# Changing a minibinder against a Pantoea ananas tail fiber assembly protein

The target was a tail fiber assembly protein from Pantoea ananas, or possibly one domain of it.

Target sequence: MTKFITVGVNGEITGMYLDDPGGGVELSNEDWNSVGPGYTYFDGKLTPPPEPTDEEIKAQHEAEVKFFNEIEKESRLSFATKKIVVWQTKLLIGRKLTDSESLSLNNWMDYIDALHSIDADTSDKLSWPVAPD

Starting binder: MSQELLAEFVTIGWKIIAKNPGKSEEELLELFKKEMRDYTEDPEKVKVIFKKLLKYLKKYKDFRYFLKLR

Predicted complex (target, then binder):
Amino acid sequence: MTKFITVGVNGEITGMYLDDPGGGVELSNEDWNSVGPGYTYFDGKLTPPPEPTDEEIKAQHEAEVKFFNEIEKESRLSFATKKIVVWQTKLLIGRKLTDSESLSLNNWMDYIDALHSIDADTSDKLSWPVAPD
Amino acid sequence: MSQELLAEFVTIGWKIIAKNPGKSEEELLELFKKEMRDYTEDPEKVKVIFKKLLKYLKKYKDFRYFLKLR
Repeated sequence: MTKFITVGVNGEITGMYLDDPGGGVELSNEDWNSVGPGYTYFDGKLTPPPEPTDEEIKAQHEAEVKFFNEIEKESRLSFATKKIVVWQTKLLIGRKLTDSESLSLNNWMDYIDALHSIDADTSDKLSWPVAPD
Repeated sequence: MSQELLAEFVTIGWKIIAKNPGKSEEELLELFKKEMRDYTEDPEKVKVIFKKLLKYLKKYKDFRYFLKLR
């Protein structure tokens, strides 16, 4: 039975430990299993976070849409950058691309340009361009 | 990605940070990658998710807890 937390000045939980960390508070198994995001600890008592208001729920939903829009844009750009890196390197060192390589690079660059034109900082559902083959 | 996943990612990230005090962002990311195996196998996507999750934890009240990573 060696479950400890450390607590900040505002009751926030700053760490969870399976050994005595020094300066920590031992928790019962029940409290250890209950603790999660937003809990505070004062004078032997864990307090759960308050229930969100309807406005906070709406704000959370909008934040989720923005979060995943940004993830989608950044991951598509990262993938496209990896696709073109060899051709980009050839051009940088003065080598020529074949006609097929040039066509592929242009198609991926058009895709990248389309991605850059999309503002992912929005709570609206977005449509994403189709990646080249 | 389902929009309900953000709450799960916040819980996963919070537990990793809380159970590993003093660890670097890089060490926490490696732990986060292990927990995210069931959601995506793309390590670059996991890295992007983790960094944005930390930003949301610092910036928005609804994700405010555990701003003290170190």

All structures and changes in binding described here were predicted by computation, and none was measured.

## Trial 1: W14I, K19Y, D62R, F63W

In the binder's first helix, W14 lay against target M16, V35, G36 and P37, and K19 also met M16. In helix 4, D62 grazed target Q60, while F63 had no steady partner.

The predicted effect was negative, so the starting design remained the running best. The variant could not be placed reliably on the target. Isoleucine may have been too small to cover the tryptophan's patch, though the other changes could have contributed.

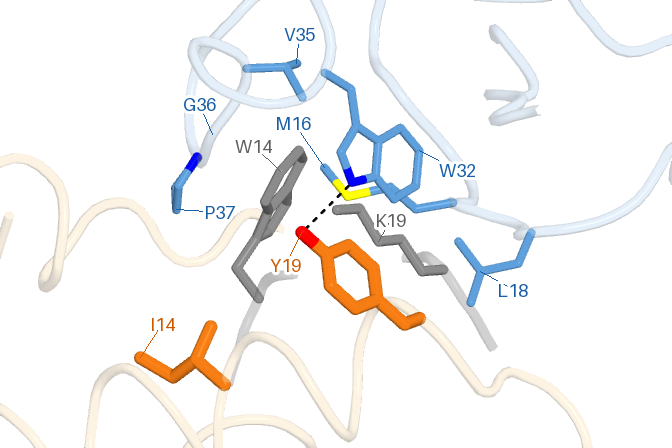
W14I and K19Y near target M16, V35 and P37, with old side chains gray, new ones orange and target residues blue. Only one of the repeated predictions is pictured each time, with dashes for its possible hydrogen bonds; only those that persist from model to model count as bonds in the text.

## Trial 2: Q3S, L6Y, A18L, V48I

Binder Q3, in the opening loop, hydrogen-bonded to target H61 and touched E64. In helix 1, L6 met target E64 and F67, and A18 shared a backbone hydrogen bond with target M16. V48, in helix 3, rested on target I71 and E74.

Predicted affinity was essentially unchanged, and nothing was kept. Y6 added target F68, L18 added target T14 and G15, and I48 added target S75. These gains may have been offset as S3 lost the hydrogen bond and binder P21 left target Y17.

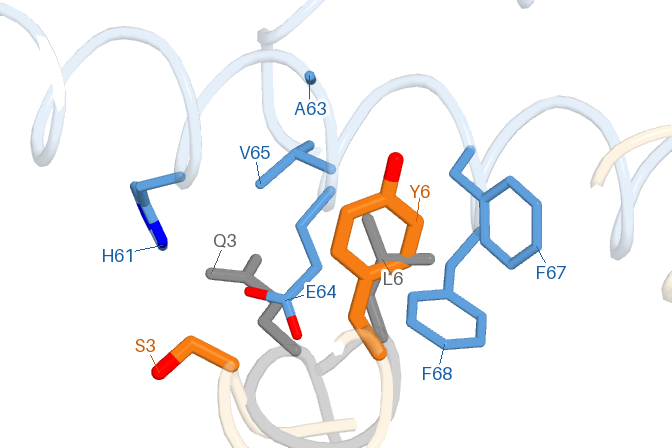
L6Y and Q3S beside target H61, E64, F67 and F68.

## Trial 3: Q3A, D62Y

Binder Q3 contacted target H61 and E64, whereas D62 only brushed target Q60.

The predicted effect was neutral, leaving the running best in place. In a shifted pose, A3 touched target H61 without a hydrogen bond, and Y62 leaned on target Q60. The glutamine's bond was apparently dispensable.

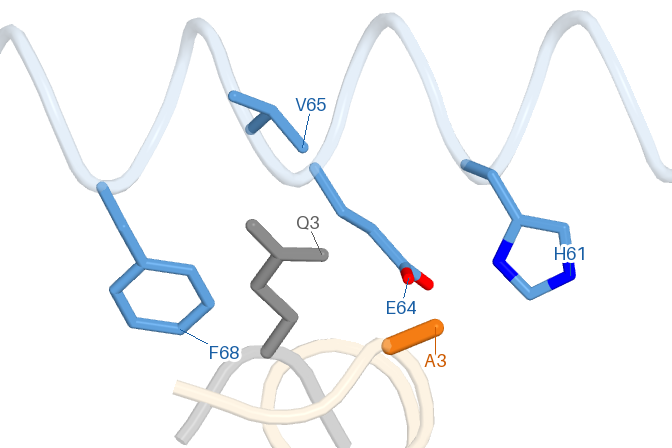
Q3A with target H61 and E64.

## Trial 4: Q3L, E4S, L5I

All three positions lay in the binder's opening loop, where Q3 bonded to target H61, E4 skimmed target E64 and L5 rested on target F68.

Predicted affinity stayed about level, and the changes were dropped. The binder moved, with L3 losing steady contact and M1 leaving target F68. I5 kept F68 and gained a backbone hydrogen bond to target E64. The loop seemed able to trade contacts at little cost.

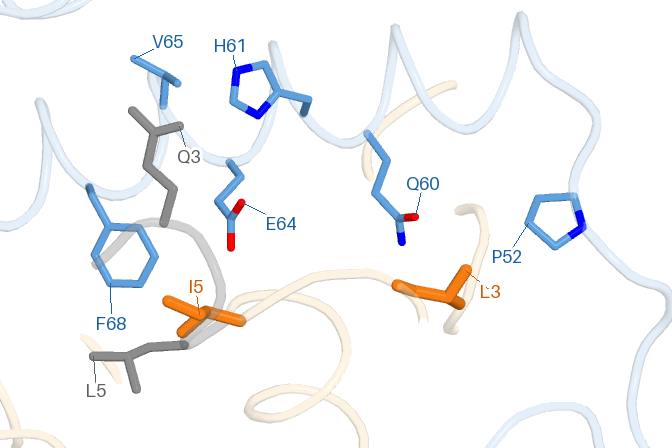
L5I and Q3L near target H61, E64 and F68.

## Trial 5: E44I, D62W

Both acidic residues sat at the fringe of the interface, E44 of helix 3 by target S78 and K82, and D62 by target Q60.

Predicted affinity was higher, and this variant became the running best. I44 settled against target S75, F79 and K82, while W62 reached target A63. Nonpolar side chains probably suited the phenylalanine ring and alanine methyl better than carboxylates, which are costly to bury. Neither change was tested alone.

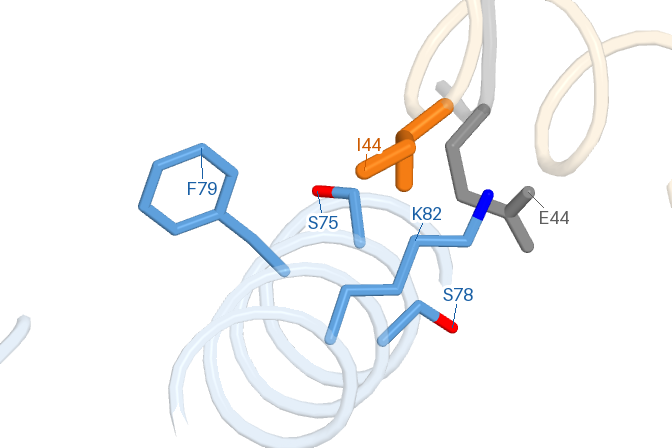
E44I among target S75, S78, F79 and K82.

## Trial 6: Q3R, L53Y, L69F

In the new running best, Q3 lightly touched target E64, L53 of helix 3 grazed target F67, and L69 of helix 4 sat on target P37.

Together the changes had a negative predicted effect and were discarded. R3 formed a salt bridge with target E64, Y53 stayed marginal, and F69 moved to target P49, E51 and P52. The shift pulled binder L5 and F9 off target F68, which may have outweighed the new contacts.

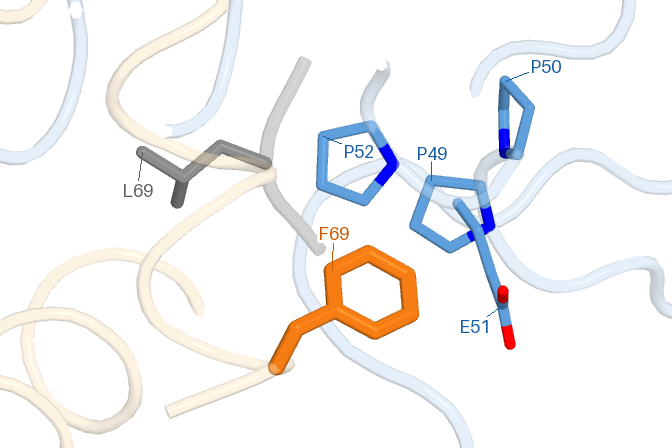
L69F near target P49, E51 and P52, with the old binder overlaid on the new pose.

## Trial 7: S2E, V10P

S2, in the opening loop, brushed target E64, and V10, in helix 1, lay against target P37.

The pair gave lower predicted affinity and was not kept. E2 reached target F68 and P10 still met target P37, but binder A18 came away from target M16. Proline lacks the amide hydrogen used in helical bonding, so it may have distorted helix 1.

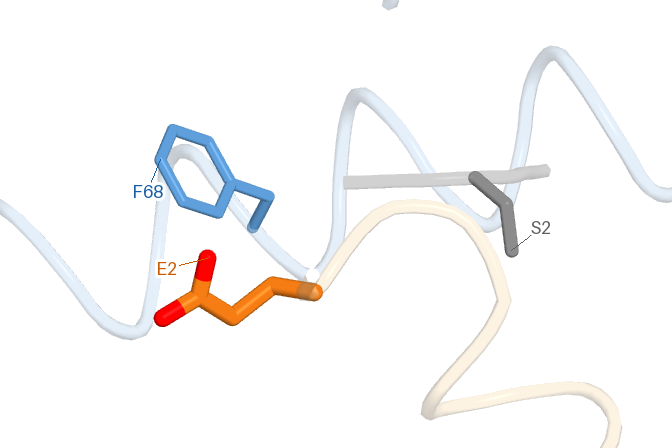
S2E beside target F68, with the old binder overlaid on the new pose.

## Trial 8: S2D, K45F

Binder S2 had only a glancing contact with target E64. K45, in helix 3, formed a salt bridge with target E72 and touched S75.

The predicted effect was strongly negative, and the running best stood. No dependable pose emerged. Phenylalanine cannot pair with a carboxylate, making the lost salt bridge a plausible cause, although S2D also put a negative charge near target E64.

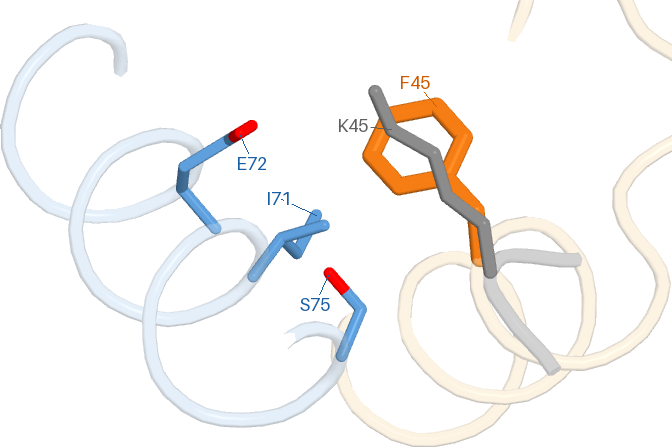
K45F with target I71, E72 and S75, the variant overlaid on the earlier design's pose.

## Trial 9: I49L, F66L, L67D, K68N

I49 of helix 3 pressed on target I71. In helix 4, F66 met target Q60, L67 skimmed target P37, G38 and P49, and K68 grazed that same P49.

Predicted affinity came out lower, and the set was dropped. L49 touched both F67 and I71 of the target, but none of the new helix 4 residues held a contact. Binder L5 and Y56 also left target F68 and F67, so scattered packing losses were a likely cause.

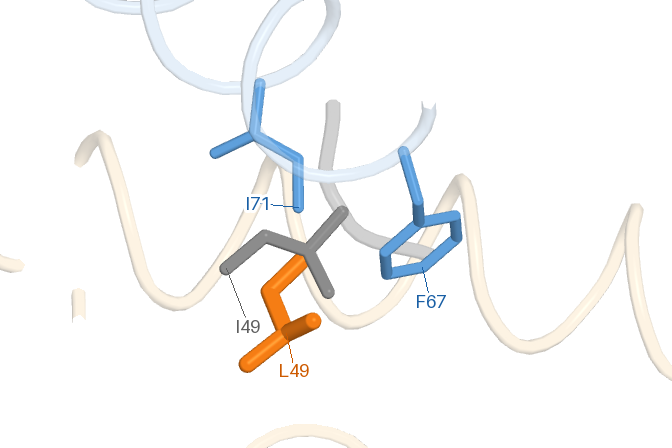
I49L beside target F67 and I71.

## Trial 10: M1F, L5E, V10T, I49V

All four binder residues made nonpolar contacts: M1 and L5 with target F68, V10 with target P37, and I49 with target I71.

Predicted affinity was much lower, and nothing was carried forward. The variant's placement was too uncertain to show contacts. Adding a charge and a hydroxyl at nonpolar sites while shortening residue 49 probably weakened several patches at once.

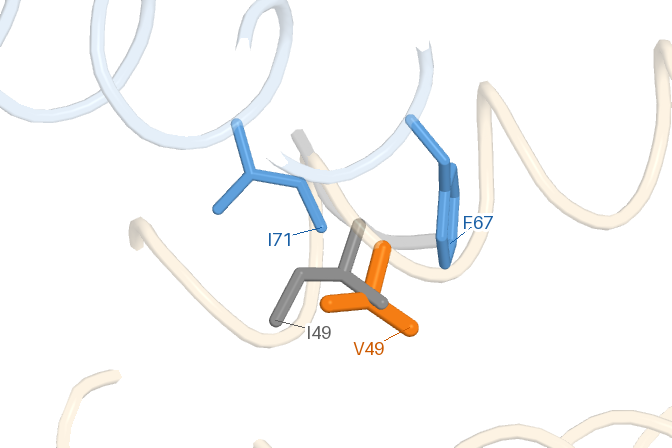
I49V beside target F67 and I71.

## Trial 11: K52H, Y56E, R64I, F66Y

In helix 3, K52 stretched across target F67, E70 and I71, and Y56 also covered F67. In helix 4, R64 touched target P50 and F66 touched target Q60.

The predicted effect was negative, so the running best was retained. H52 gained a hydrogen bond to target E74, but E56 and I64 held no contacts and Y66 merely brushed target M16. Binder A18 also left M16 as the pose moved. Glutamate was probably a poor substitute for a ring beside target F67.

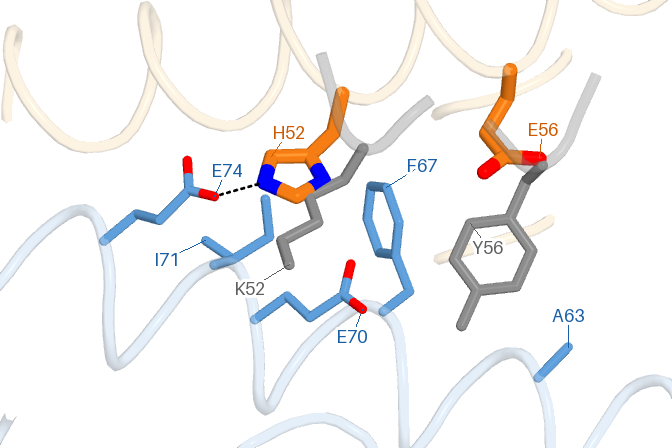
K52H and Y56E near target F67, E70, I71 and E74.

## Trial 12: K15R, A18L, K45R, R70W

In helix 1, K15 grazed target N33 and V35, and A18 touched only target M16. K45 paired with target E72, and the binder's terminal R70 had no steady partner.

The predicted effect was positive, and all four changes entered the running best. In an adjusted pose, R15 lay on target M16 and hydrogen-bonded to the backbone of W32 and V35. L18 spread across target I13 through M16, R45 kept the salt bridge and met target I71, and W70 reached target A63 and F67.

Arginine can donate hydrogen bonds to several carbonyls, which plausibly suited this stretch of backbone. No single change could be credited, and A18L had already appeared in a neutral combination.

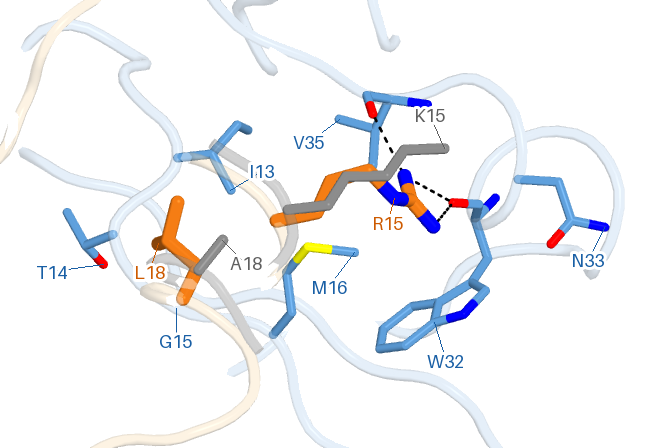
A18L and K15R with target I13 through M16, W32 and V35.

## Trial 13: L6F, K51R

Binder L6 nestled against target E64 and F67, with a backbone hydrogen bond to E64. K51, in helix 3, made no lasting contact.

Predicted affinity was lower, and the pair was set aside. F6 added target F68 and R51 formed a salt bridge with target E74. However, binder V10, I44 and R45 lost contact with target P37, S75 and I71, respectively. The larger ring may have disturbed the fit elsewhere.

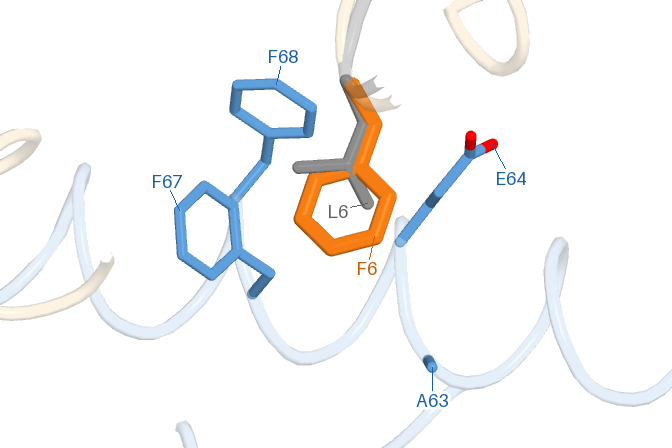
L6F among target E64, F67 and F68.

## Trial 14: L5D, L18F, F63M

Binder L18 covered target I13 through M16, while L5 and F63 only skimmed target E64 and G38, respectively.

This combination had a negative predicted effect and was not adopted. D5 made no steady contact and M63 remained peripheral. F18 kept just faint contacts with target M16 and W32 as the binder shifted, suggesting that a rigid ring fitted the target's strand less well than leucine.

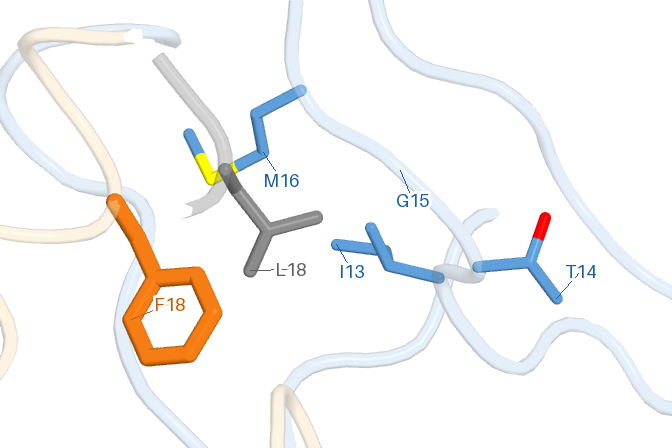
L18F beside target I13, T14, G15 and M16.

## Trial 15: K19M, K51R, Y65Q

K19 of helix 1 lay against target M16 and W32, K51 had no steady partner, and Y65 of helix 4 touched target P50.

With higher predicted affinity, this variant became the running best. M19 kept the lysine's partners and added the target's L18, whereas R51 and Q65 held no contacts. Binder L18 lost its backbone hydrogen bond to target M16, evidently a tolerable loss.

Methionine offers much of lysine's reach without the charge, which likely suited this hydrophobic patch, though its contribution was not isolated.

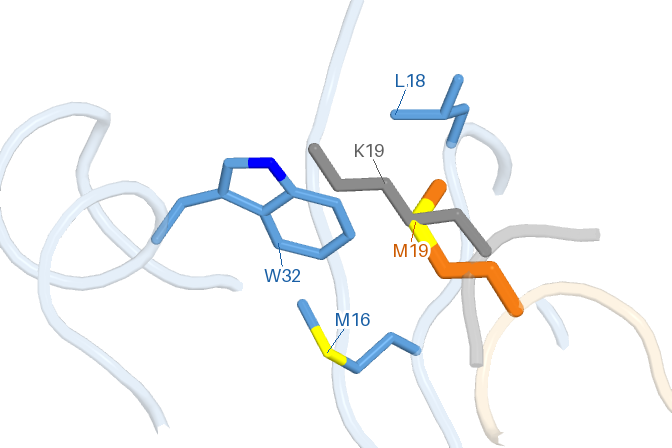
K19M with target M16, L18 and W32.

## Trial 16: L6V, L18N, R45Y, I49V

Binder L6 met target E64 and F67, and binder L18 lay along target T14, G15 and M16. R45 and I49 both touched target I71, with R45 also bridging to target E72.

Predicted affinity was far lower, and the changes were rejected. V6 and V49 still packed against the target, but N18 lost target T14 while regaining the backbone bond, and Y45 lost the salt bridge. As in trial 8, a ring at position 45 accompanied a large decline, suggesting that the positive charge mattered.

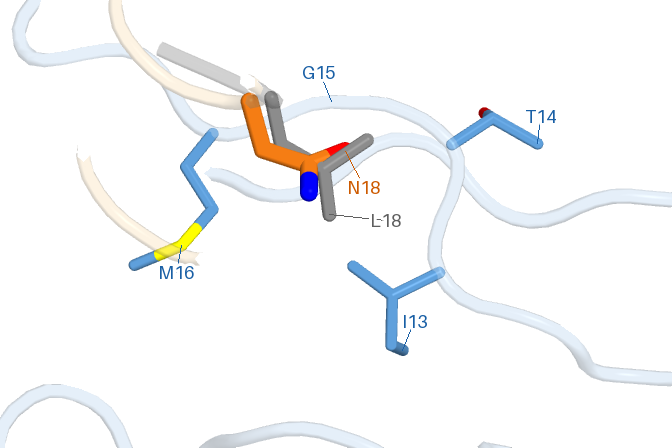
L18N beside target T14, G15 and M16.

## Trial 17: L6K, T11W, W14I, M19I

Along helix 1, L6 touched target E64 and F67, and T11 touched target P37. W14 spanned target I13, M16 and V35 through P37, while M19 met target M16, L18 and W32.

The predicted effect was sharply negative, leaving the running best unchanged. No trustworthy pose was found, as with W14I in trial 1. Losing the broad indole ring was a likely contributor, though the accompanying changes could have been just as disruptive.

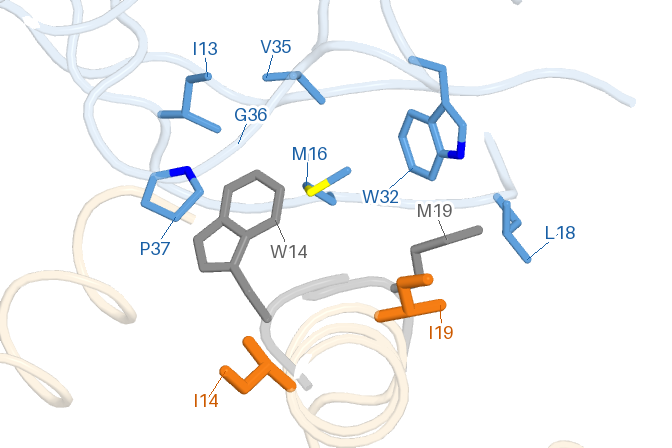
M19I and W14I near target M16, L18, W32 and P37.

## Trial 18: L6K, L18V, M19L

Early in helix 1, L6 rested on target E64 and F67. At the far end, binder L18 and M19 shared target M16 and reached target T14 and W32, respectively.

Predicted affinity was much lower, and none of the changes survived. Without a reliable pose, contacts could not explain why. Lysine may have been unwelcome beside target F67, and valine is both shorter than leucine and less suited to a helix.

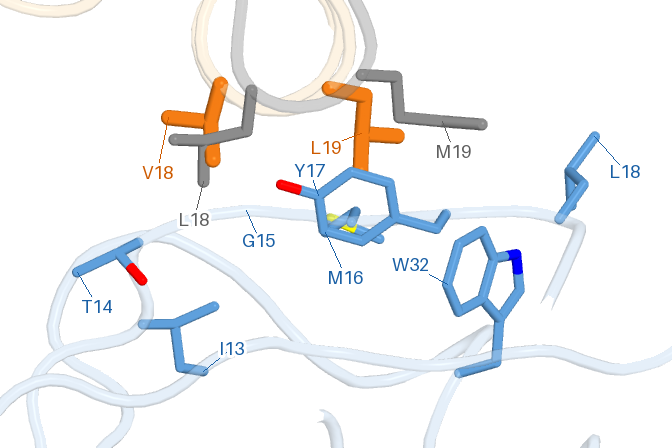
L18V and M19L near target T14, M16 and W32, the variant overlaid on the earlier design's pose.

## Trial 19: L6F, R37K

Binder L6 contacted target E64 and F67, while R37, in helix 2, had no steady contact with the target.

The predicted effect was large and negative, so the running best held. F6 again added target F68, but binder E4, R45 and Y56 came off target F68, I71 and F67, respectively. Two declines with L6F cast suspicion on that change. Size alone did not explain them, since tyrosine had been tolerated here in trial 2, in a different background.

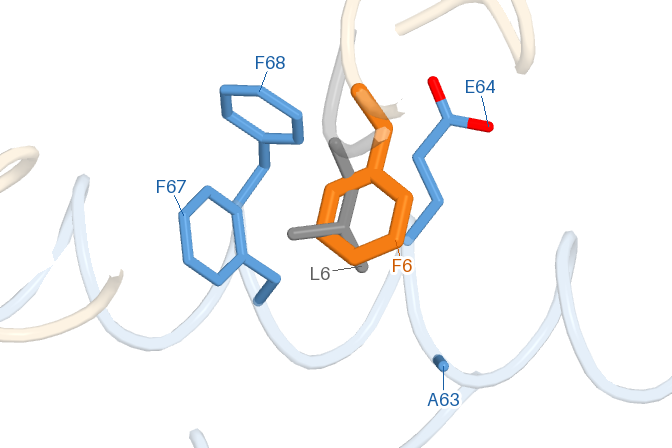
L6F with target A63, E64, F67 and F68.

## The resulting design

The overall best came from trial 15 and carried K15R, A18L, K19M, E44I, K45R, K51R, D62W, Y65Q and R70W. Its predicted affinity was far higher than the starting design's, and its interface was modelled with confidence.

Final binder: MSQELLAEFVTIGWRIILMNPGKSEEELLELFKKEMRDYTEDPIRVKVIFRKLLKYLKKYKWFRQFLKLW

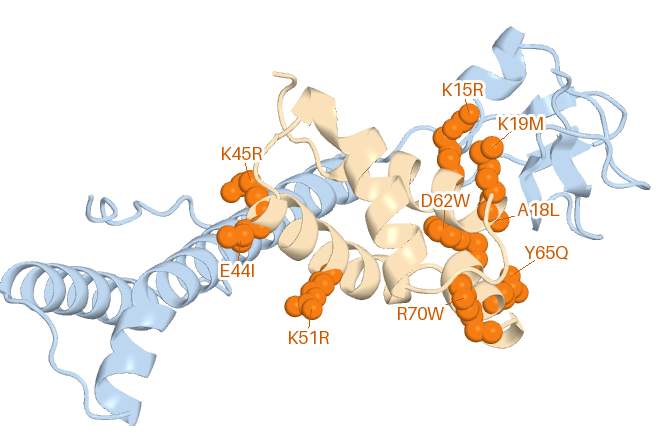
The whole final complex, with the target pale blue, the binder pale orange and side chains that differ from the start as orange spheres.

## What the predictions favored

Binder helices 1 and 3 carried the interface. On helix 1, the predictions favored a broad aromatic, W14, over target I13, M16 and V35 through P37, and a hydrogen-bond donor, R15, for the backbone of target W32 and V35. They also favored leucine at 18 along the target's strand and a flexible, uncharged methionine at 19 against target M16, L18 and W32. Nearer the start of the helix, L6 and F9 supplied nonpolar partners for target F67 and F68.

On helix 3, the favored pattern combined hydrophobic packing with positive charge. I44 met target F79, V48 and I49 met target I71, and Y56 met target F67, while R45 and K52 paired with target E72 and E74. Binder R51, W62, Q65 and W70 were not among the final contacts and may simply have been carried along.

Because every trial combined changes, the cautions remain inferences. The predictions argued against shrinking W14, putting proline in helix 1, or replacing the positive charge at 45 with a ring. They likewise disfavored phenylalanine or lysine at 6, phenylalanine, valine or asparagine at 18, and glutamate at 56. Above all, they favored covering the target's nonpolar patches while keeping both helices seated, since a new local contact often came at the cost of others.